The binder covered a surface made of an exposed strand edge, a neighbouring hydrophobic patch and the end of a helix, with charged side chains around the rim. That surface belonged to a bacterial PemK/MazF family toxin from a type II toxin-antitoxin system. All structures and binding effects described here were computed, not measured.

Target sequence: MPRRHRTLISRGEIWDADIPGVGKHPVVVITRDSALTLVTSVVCVLITSSVHGHVAEVEVGREEGLDRASSANCDNIFTLPKTVLTRRRGRLGPSKSVELDRALMVALGLA

Starting minibinder, 63 residues: MKITAEELAERLREEAPRFLEVTVRELPGGYYEVVFKKDEKGRQLTAIMPISEPVEILLEALN

Here is the predicted structure of the unmutated complex.
């Protein structure tokens, strides 16, 4: 069983990530929950303050734990070691989670 | 577990044939940059992954 002080990562959570060579950026985890216990790395979408309203973007803000209006651009994904996720800032609520699923289908060429 | 950029690109073309082009290049710091061309208008999906990671992690996210 997992130890109580170890933080579990779930799909839809927003974390600060220390990305080598890039710097500290918030990301949203998109790896499905059933895989997250089996892998050492996770797939994430980068969150930036550049908001363009594109179909592959999900707008996020203070309700999701960001300091300002931001977007998750699903056309930019990262595979990151779990160890670079340093602090959980929040997570997507139900409606933003549906938006994320749809944006990913567009970004990944599935819709 | 170490895969070349060209081997990764070929594997991605096989597993995700819906993309018009797949190119992979090595970045400083031990990463691959993968660019998937989605249409003739130049829309793209860009993925960055450590060279040391199994390709299956990226393939699963694509499906």
């Amino acid at each position: 069983m997992p130890r109580r002080h170890r933080t579990l990562i779930s799909r839809g959570e927003i974390w600060d990530a220390d990305i080598p060579g890039v710097g500290k950026h918030p990301v949203v985890v998109i790896t499905r929950d059933s895989a997250l216990t089996l892998v050492t790395s996770v797939v994430c979408v980068l969150i930036t303050s550049s908001v363009h309203g594109h179909v592959a973007e999900v707008e996020v803000g203070r309700e999701e734990g960001l300091d300002r209006a931001s977007s998750a651009n699903c056309d930019n994904i990262f595979t990151l070691p779990k160890t670079v996720l340093t602090r959980r800032r929040g997570r997507l609520g139900p409606s933003k989670s549906v938006e994320l699923d749809r944006a990913l289908m567009v970004a990944l060429g599935l819709a | 577990m170490k895969i070349t950029a060209e081997e990764l690109a070929e594997r991605l073309r096989e597993e995700a044939p819906r993309f018009l082009e797949v190119t992979v290049r090595e970045l400083p710091g031990g990463y691959y940059e993968v660019v998937f061309k989605k249409d003739e208008k130049g829309r793209q999906l860009t993925a960055i992954m450590p060279i040391s990671e199994p390709v299956e992690i990226l393939l699963e996210a694509l499906n």

In the starting model, the binder's third strand paired with the target's strand edge, forming backbone hydrogen bonds to target D75, I77 and T79. Its second helix lay against target R32, S41 and V43, and its loops reached target A107 and L108. Each trial was compared with the parent, meaning the best design up to that point.

## Trial 1: Y31W + I57V

With Y31W + I57V, the binder's predicted hold on the target tightened. On the binder's second strand, tyrosine had only grazed target P20, whereas the larger tryptophan rested against both I19 and P20. In the second helix, valine kept isoleucine's contact with target T79. This trial alone could not divide the credit, and both changes were carried forward.

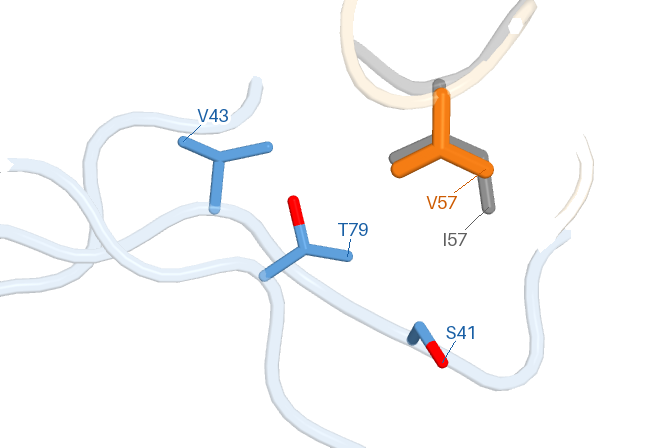
I57V beside target S41, V43 and T79, with the old side chain gray, the new one orange and target residues blue. Only one of the repeated predictions is pictured each time, with dashes for its possible hydrogen bonds; only those that persist from model to model count as bonds in the text.

## Trial 2: W31Y

Swapped into the parent, W31Y impaired predicted binding. The restored tyrosine lost target I19 and scarcely reached P20. Because binder V57 stayed in place, this reversal isolated the value of tryptophan, whose broader ring probably covered more nonpolar surface. W31 was kept.

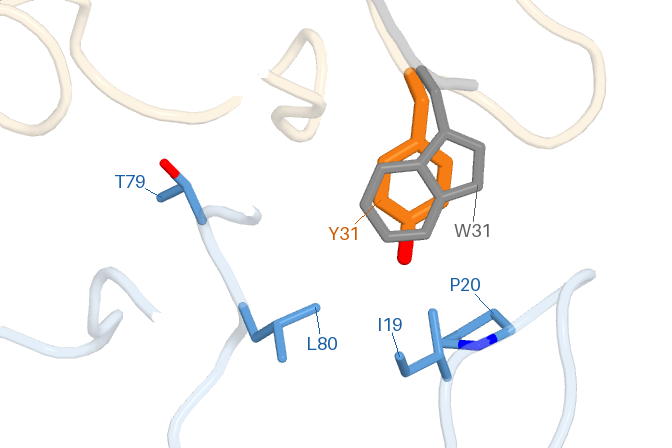
W31Y near target I19, P20, T79 and L80.

## Trial 3: M49Y

The M49Y variant's predicted affinity sank below the parent's. On the binder's third strand, tyrosine made fuller contact with target T79 than methionine had. However, binder V57 lost that same threonine, and binder N63 lost a backbone hydrogen bond to target R32. The local gain apparently cost more elsewhere, and M49 stayed.

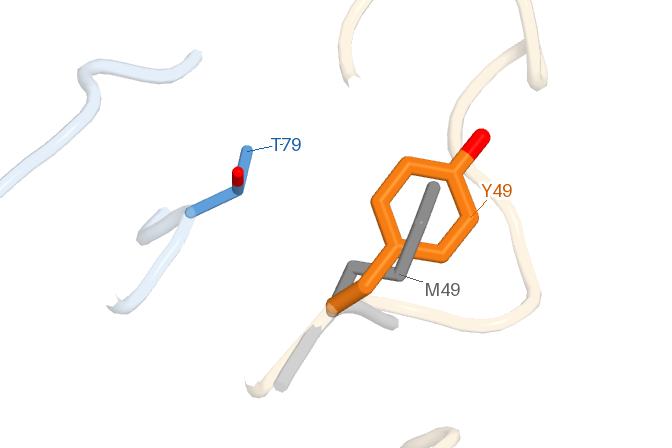
M49Y next to target T79.

## Trial 4: A61V

With A61V, the modelled hold tightened greatly. Alanine in the binder's second helix had touched only target V43, while valine also reached I30 and L108. Its two extra methyl groups probably filled spare room in this hydrophobic pocket. Binder E60 also settled against target R32, and the variant became the parent.

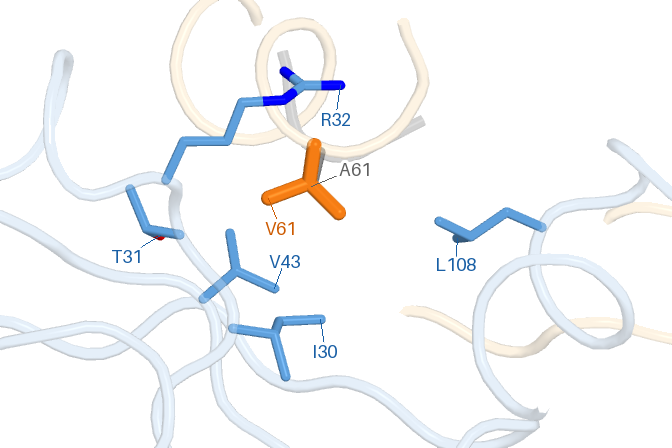
A61V among target I30, V43 and L108.

## Trial 5: E60K

Placed in the parent, E60K severely impaired predicted binding. Glutamate in the second helix had formed a salt bridge and a backbone hydrogen bond with target R32 while leaning on R32 and A35. Lysine made no lasting contact, plausibly because its positive charge was repelled by the arginine. The change was dropped.

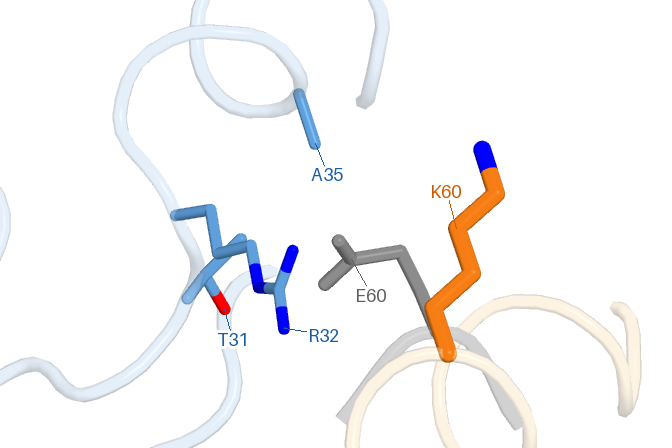
E60K beside target T31, R32 and A35.

## Trial 6: K38T

The K38T variant's computed affinity fell below the parent's. From a binder loop, lysine had formed a salt bridge with target D75 and hydrogen bonds to the backbone of V106 and A107. The short, neutral threonine met only target G109. Binder R43 took up a salt bridge to target D75, apparently without making good the loss, and K38 was retained.

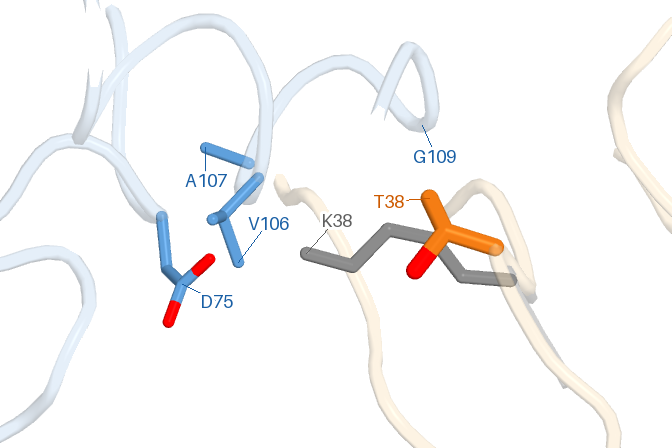
K38T near target D75, V106, A107 and G109.

## Trial 7: K38E

With K38E, the predicted hold loosened sharply. The binder could not be placed reliably, so no new contacts could be read. A negative charge would be expected to suit neither target D75 nor the backbone carbonyls at the helix end that lysine had bonded. The parent stood.

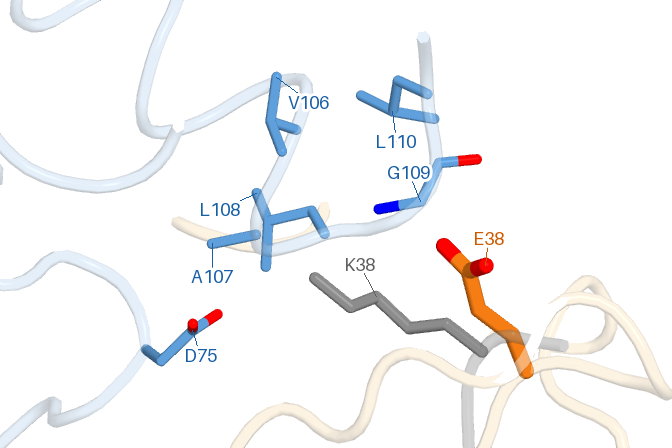
K38E with target D75 and the stretch from V106 to L110.

## Trial 8: A47F

Introduced into the parent, A47F greatly weakened predicted binding. Alanine on the third strand had sat against target I77, and phenylalanine added L108. Yet binder V57 lost target S41 and T79, and binder E60 lost its backbone hydrogen bond to target R32. The ring may have wedged the second helix away, and A47 was kept.

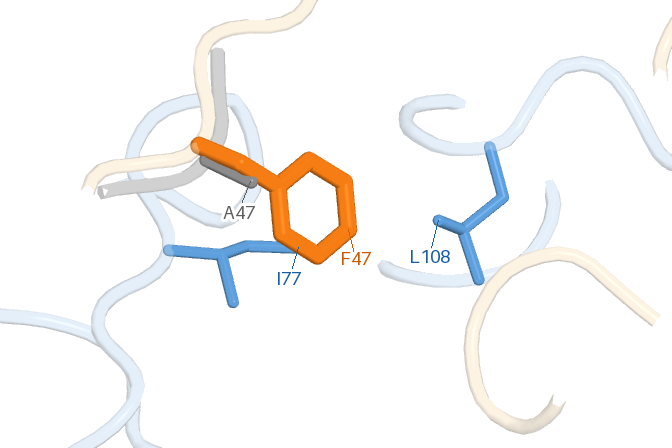
A47F beside target I77 and L108.

## Trial 9: I51V

The I51V variant's predicted affinity stayed about level with the parent's. Neither side chain at this binder loop position engaged the target consistently, which fitted the lack of effect from removing one carbon. The change was not carried forward.

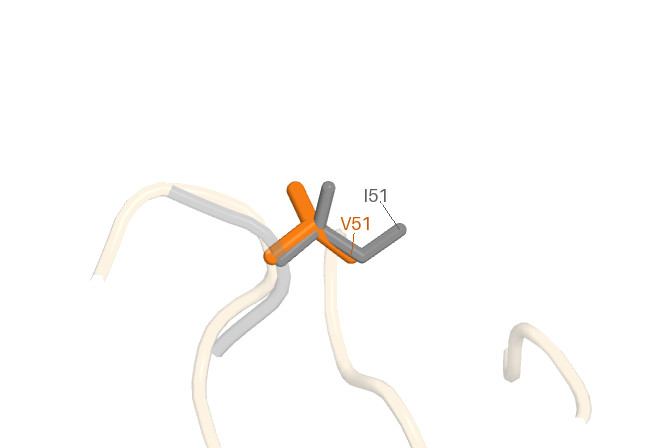
I51V, with no target residue close enough to be drawn.

## Trial 10: V61L

With V61L, the computed hold became much looser. Leucine kept target I30 and L108 but traded V43 for I77. Along the same helix, binder V57 lost target S41, and binder E60 lost target A35 and its backbone hydrogen bond to R32. The longer side chain seemed to unseat its neighbours, and valine remained.

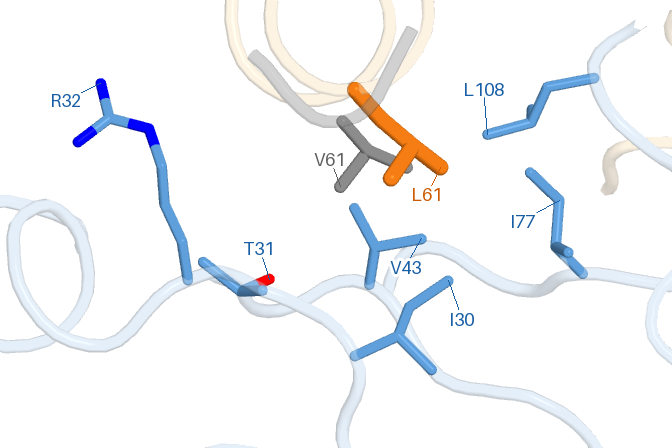
V61L among target I30, V43, I77 and L108.

## Trial 11: V61F

Swapped into the parent, V61F strongly impaired modelled binding. Phenylalanine retained all of valine's partners and added target I77, but binder E60 no longer lay against target R32 and A35. Together with the alanine and leucine results, this suggested a pocket with room for valine and little more. The parent was unchanged.

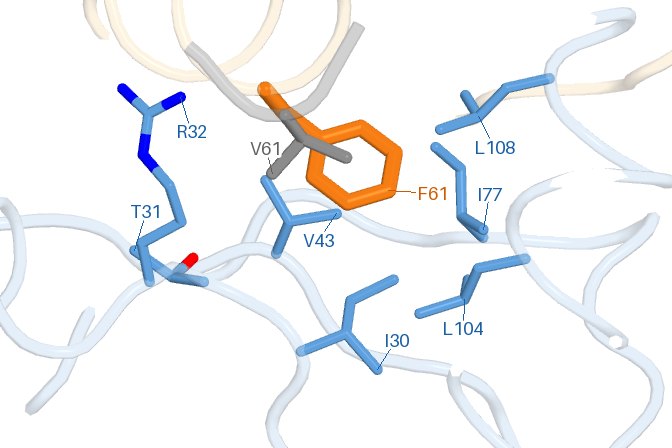
V61F surrounded by target I30, V43, I77, L104 and L108.

## Trial 12: K38A + A47S

The K38A + A47S variant's predicted affinity dropped below the parent's. Alanine gave up the lysine's bonds to target D75, V106 and A107, although binder R43 again bridged to the aspartate. Serine kept the strand's contact with target I77 but brought a polar group to a nonpolar partner. Either change could have contributed, and neither was kept.

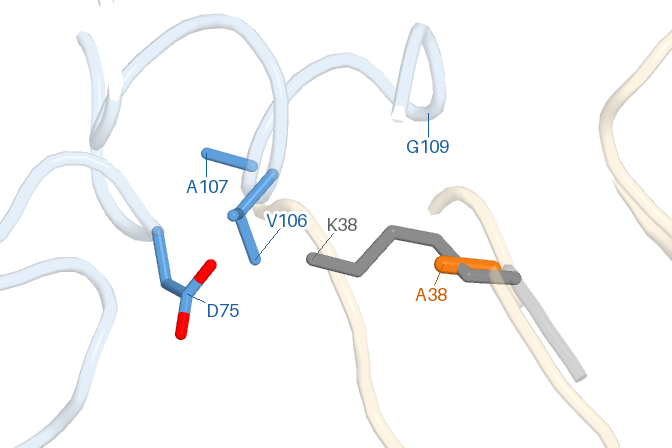
K38A near target D75, V106, A107 and G109.

## Trial 13: I48N

With I48N, the predicted hold tightened. Asparagine preserved the third strand's backbone pairing with target I77 and T79 and its contact with F78, and it added a hydrogen bond to target N76. Binder W31 also gained contact with target F78 and a hydrogen bond to the backbone of P20, while binder V57 reached target V42. The benefit may have come from the amide, from this wider settling or from both. The variant became the parent.

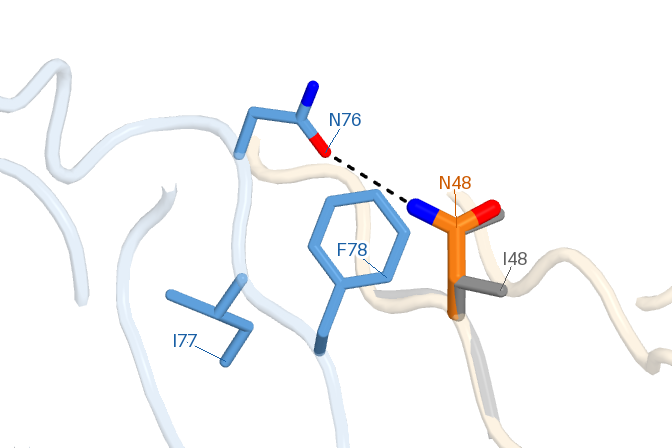
I48N alongside target N76, I77 and F78.

## Trial 14: K38S + Q44K

Made together in the parent, K38S + Q44K severely weakened predicted binding. Serine lost the lysine's salt bridge and hydrogen bonds and merely brushed target G109. On the third strand, binder position 44 hardly met target D75 as either glutamine or lysine. Losing K38 probably contributed, though the contacts did not explain the size of the drop. Both changes were discarded.

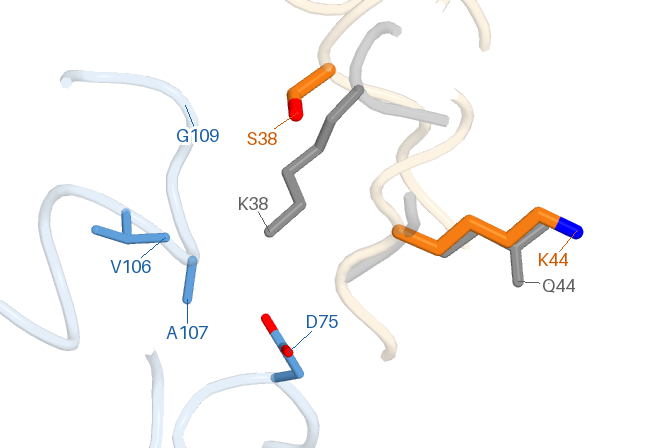
K38S + Q44K near target D75, V106, A107 and G109.

## Trial 15: K38F

The K38F variant's modelled affinity sank below the parent's. The ring rested on target G109 but could neither pair with D75 nor donate hydrogen bonds to V106 and A107. Bulk seemed a poor substitute for a charged amino group, and lysine stayed.

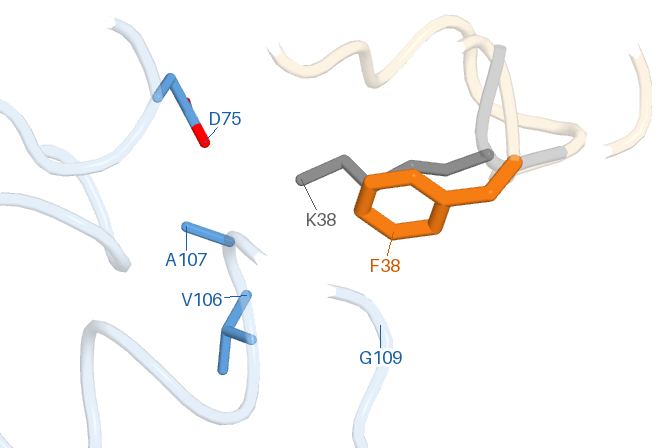
K38F beside target D75, V106, A107 and G109.

## Trial 16: K2E

With K2E, the computed hold tightened. This position near the binder's amino terminus had no persistent target contact before or after, and the only addition was binder K38 resting against target A107. An indirect effect of charge was possible, but the contacts offered no clear explanation. The variant became the parent.

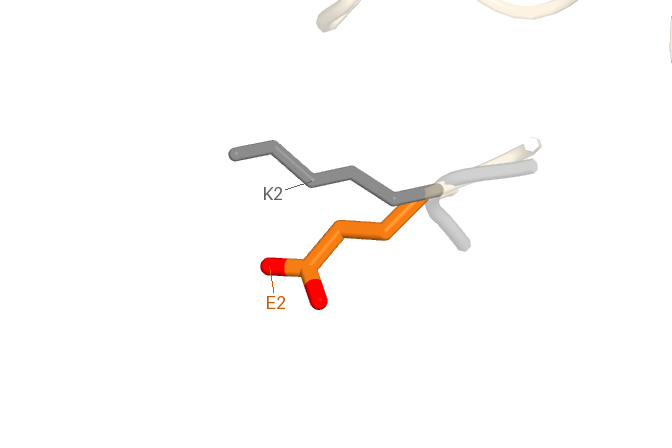
K2E, with no target residue near enough to be shown.

## Trial 17: F19M + L62W

Introduced into the parent, F19M + L62W greatly impaired predicted binding. Binder F19, in a loop, had lain against target L108, while binder L62, in the second helix, had skimmed target L108 and L110. The variant gave no dependable bound arrangement. Loss of the phenyl ring or crowding by tryptophan could have been responsible, and neither change was adopted.

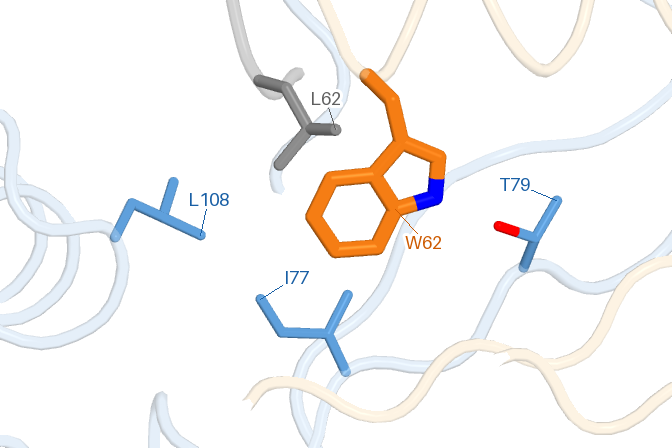
L62W near target I77, T79 and L108.

## Trial 18: F19L

The F19L variant's predicted affinity fell far below the parent's. Leucine only grazed target L108, where phenylalanine had made solid contact. Since both side chains are hydrophobic, the ring's reach and shape probably made the difference. F19 was retained.

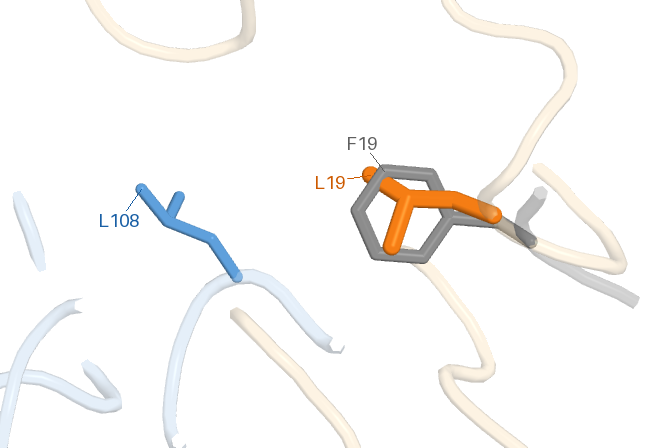
F19L next to target L108.

## Trial 19: A47E + E60L

With A47E + E60L, the modelled hold loosened drastically, and the binder's placement became uncertain. The first change put a charge where alanine had met the nonpolar target I77, and the second removed the acid that had paired with target R32. Both were plausible liabilities, but their effects could not be separated. The parent was kept.

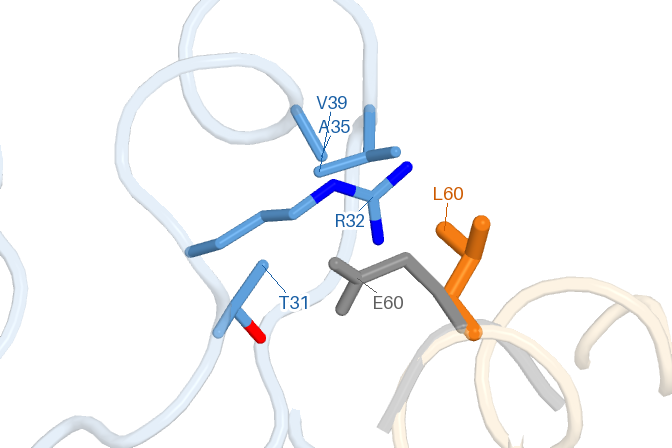
E60L near target T31, R32, A35 and V39.

## The resulting design

The best design was the one from trial 16, carrying K2E + Y31W + I48N + I57V + A61V. It was predicted to bind far better than the starting design, and its interface was modelled with confidence.

Final sequence: MEITAEELAERLREEAPRFLEVTVRELPGGWYEVVFKKDEKGRQLTANMPISEPVEVLLEVLN

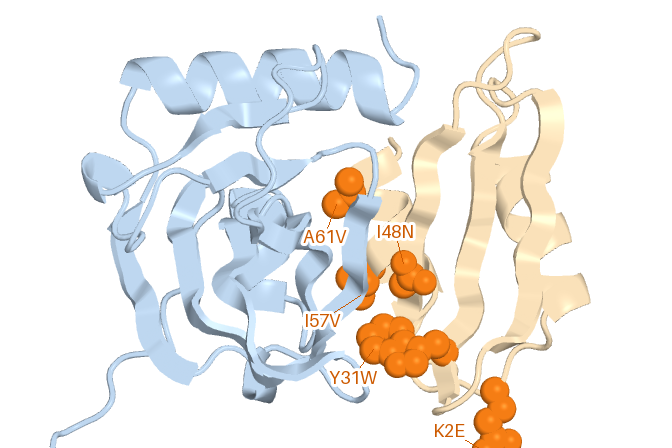
The whole final complex, with the target pale blue, the binder pale orange and side chains that differ from the start as orange spheres.

## What the target asked of a binder

The predictions favored a strand paired with the target's edge through the backbone of binder positions 46 and 48, with a small alanine between them facing target I77. Asparagine was preferred to isoleucine at binder position 48, although its hydrogen bond to target N76 did not persist in the final model.

Around that strand, they favored hydrophobic side chains of particular sizes: binder W31 over target I19, P20 and F78, binder F19 against target L108, and binder V61 in the pocket of target I30, V43 and L108. Two charged residues completed the interface, with binder K38 engaging target D75 and the nearby helix end, and binder E60 pairing with target R32.

The predictions argued against removing or reversing either charge, against giving up the ring at binder position 19, and against extra bulk in place of A47, M49 or V61. Larger side chains at those three binder positions gained new partners or fuller contact while other residues lost theirs, so a change was best judged by its effect on the whole interface.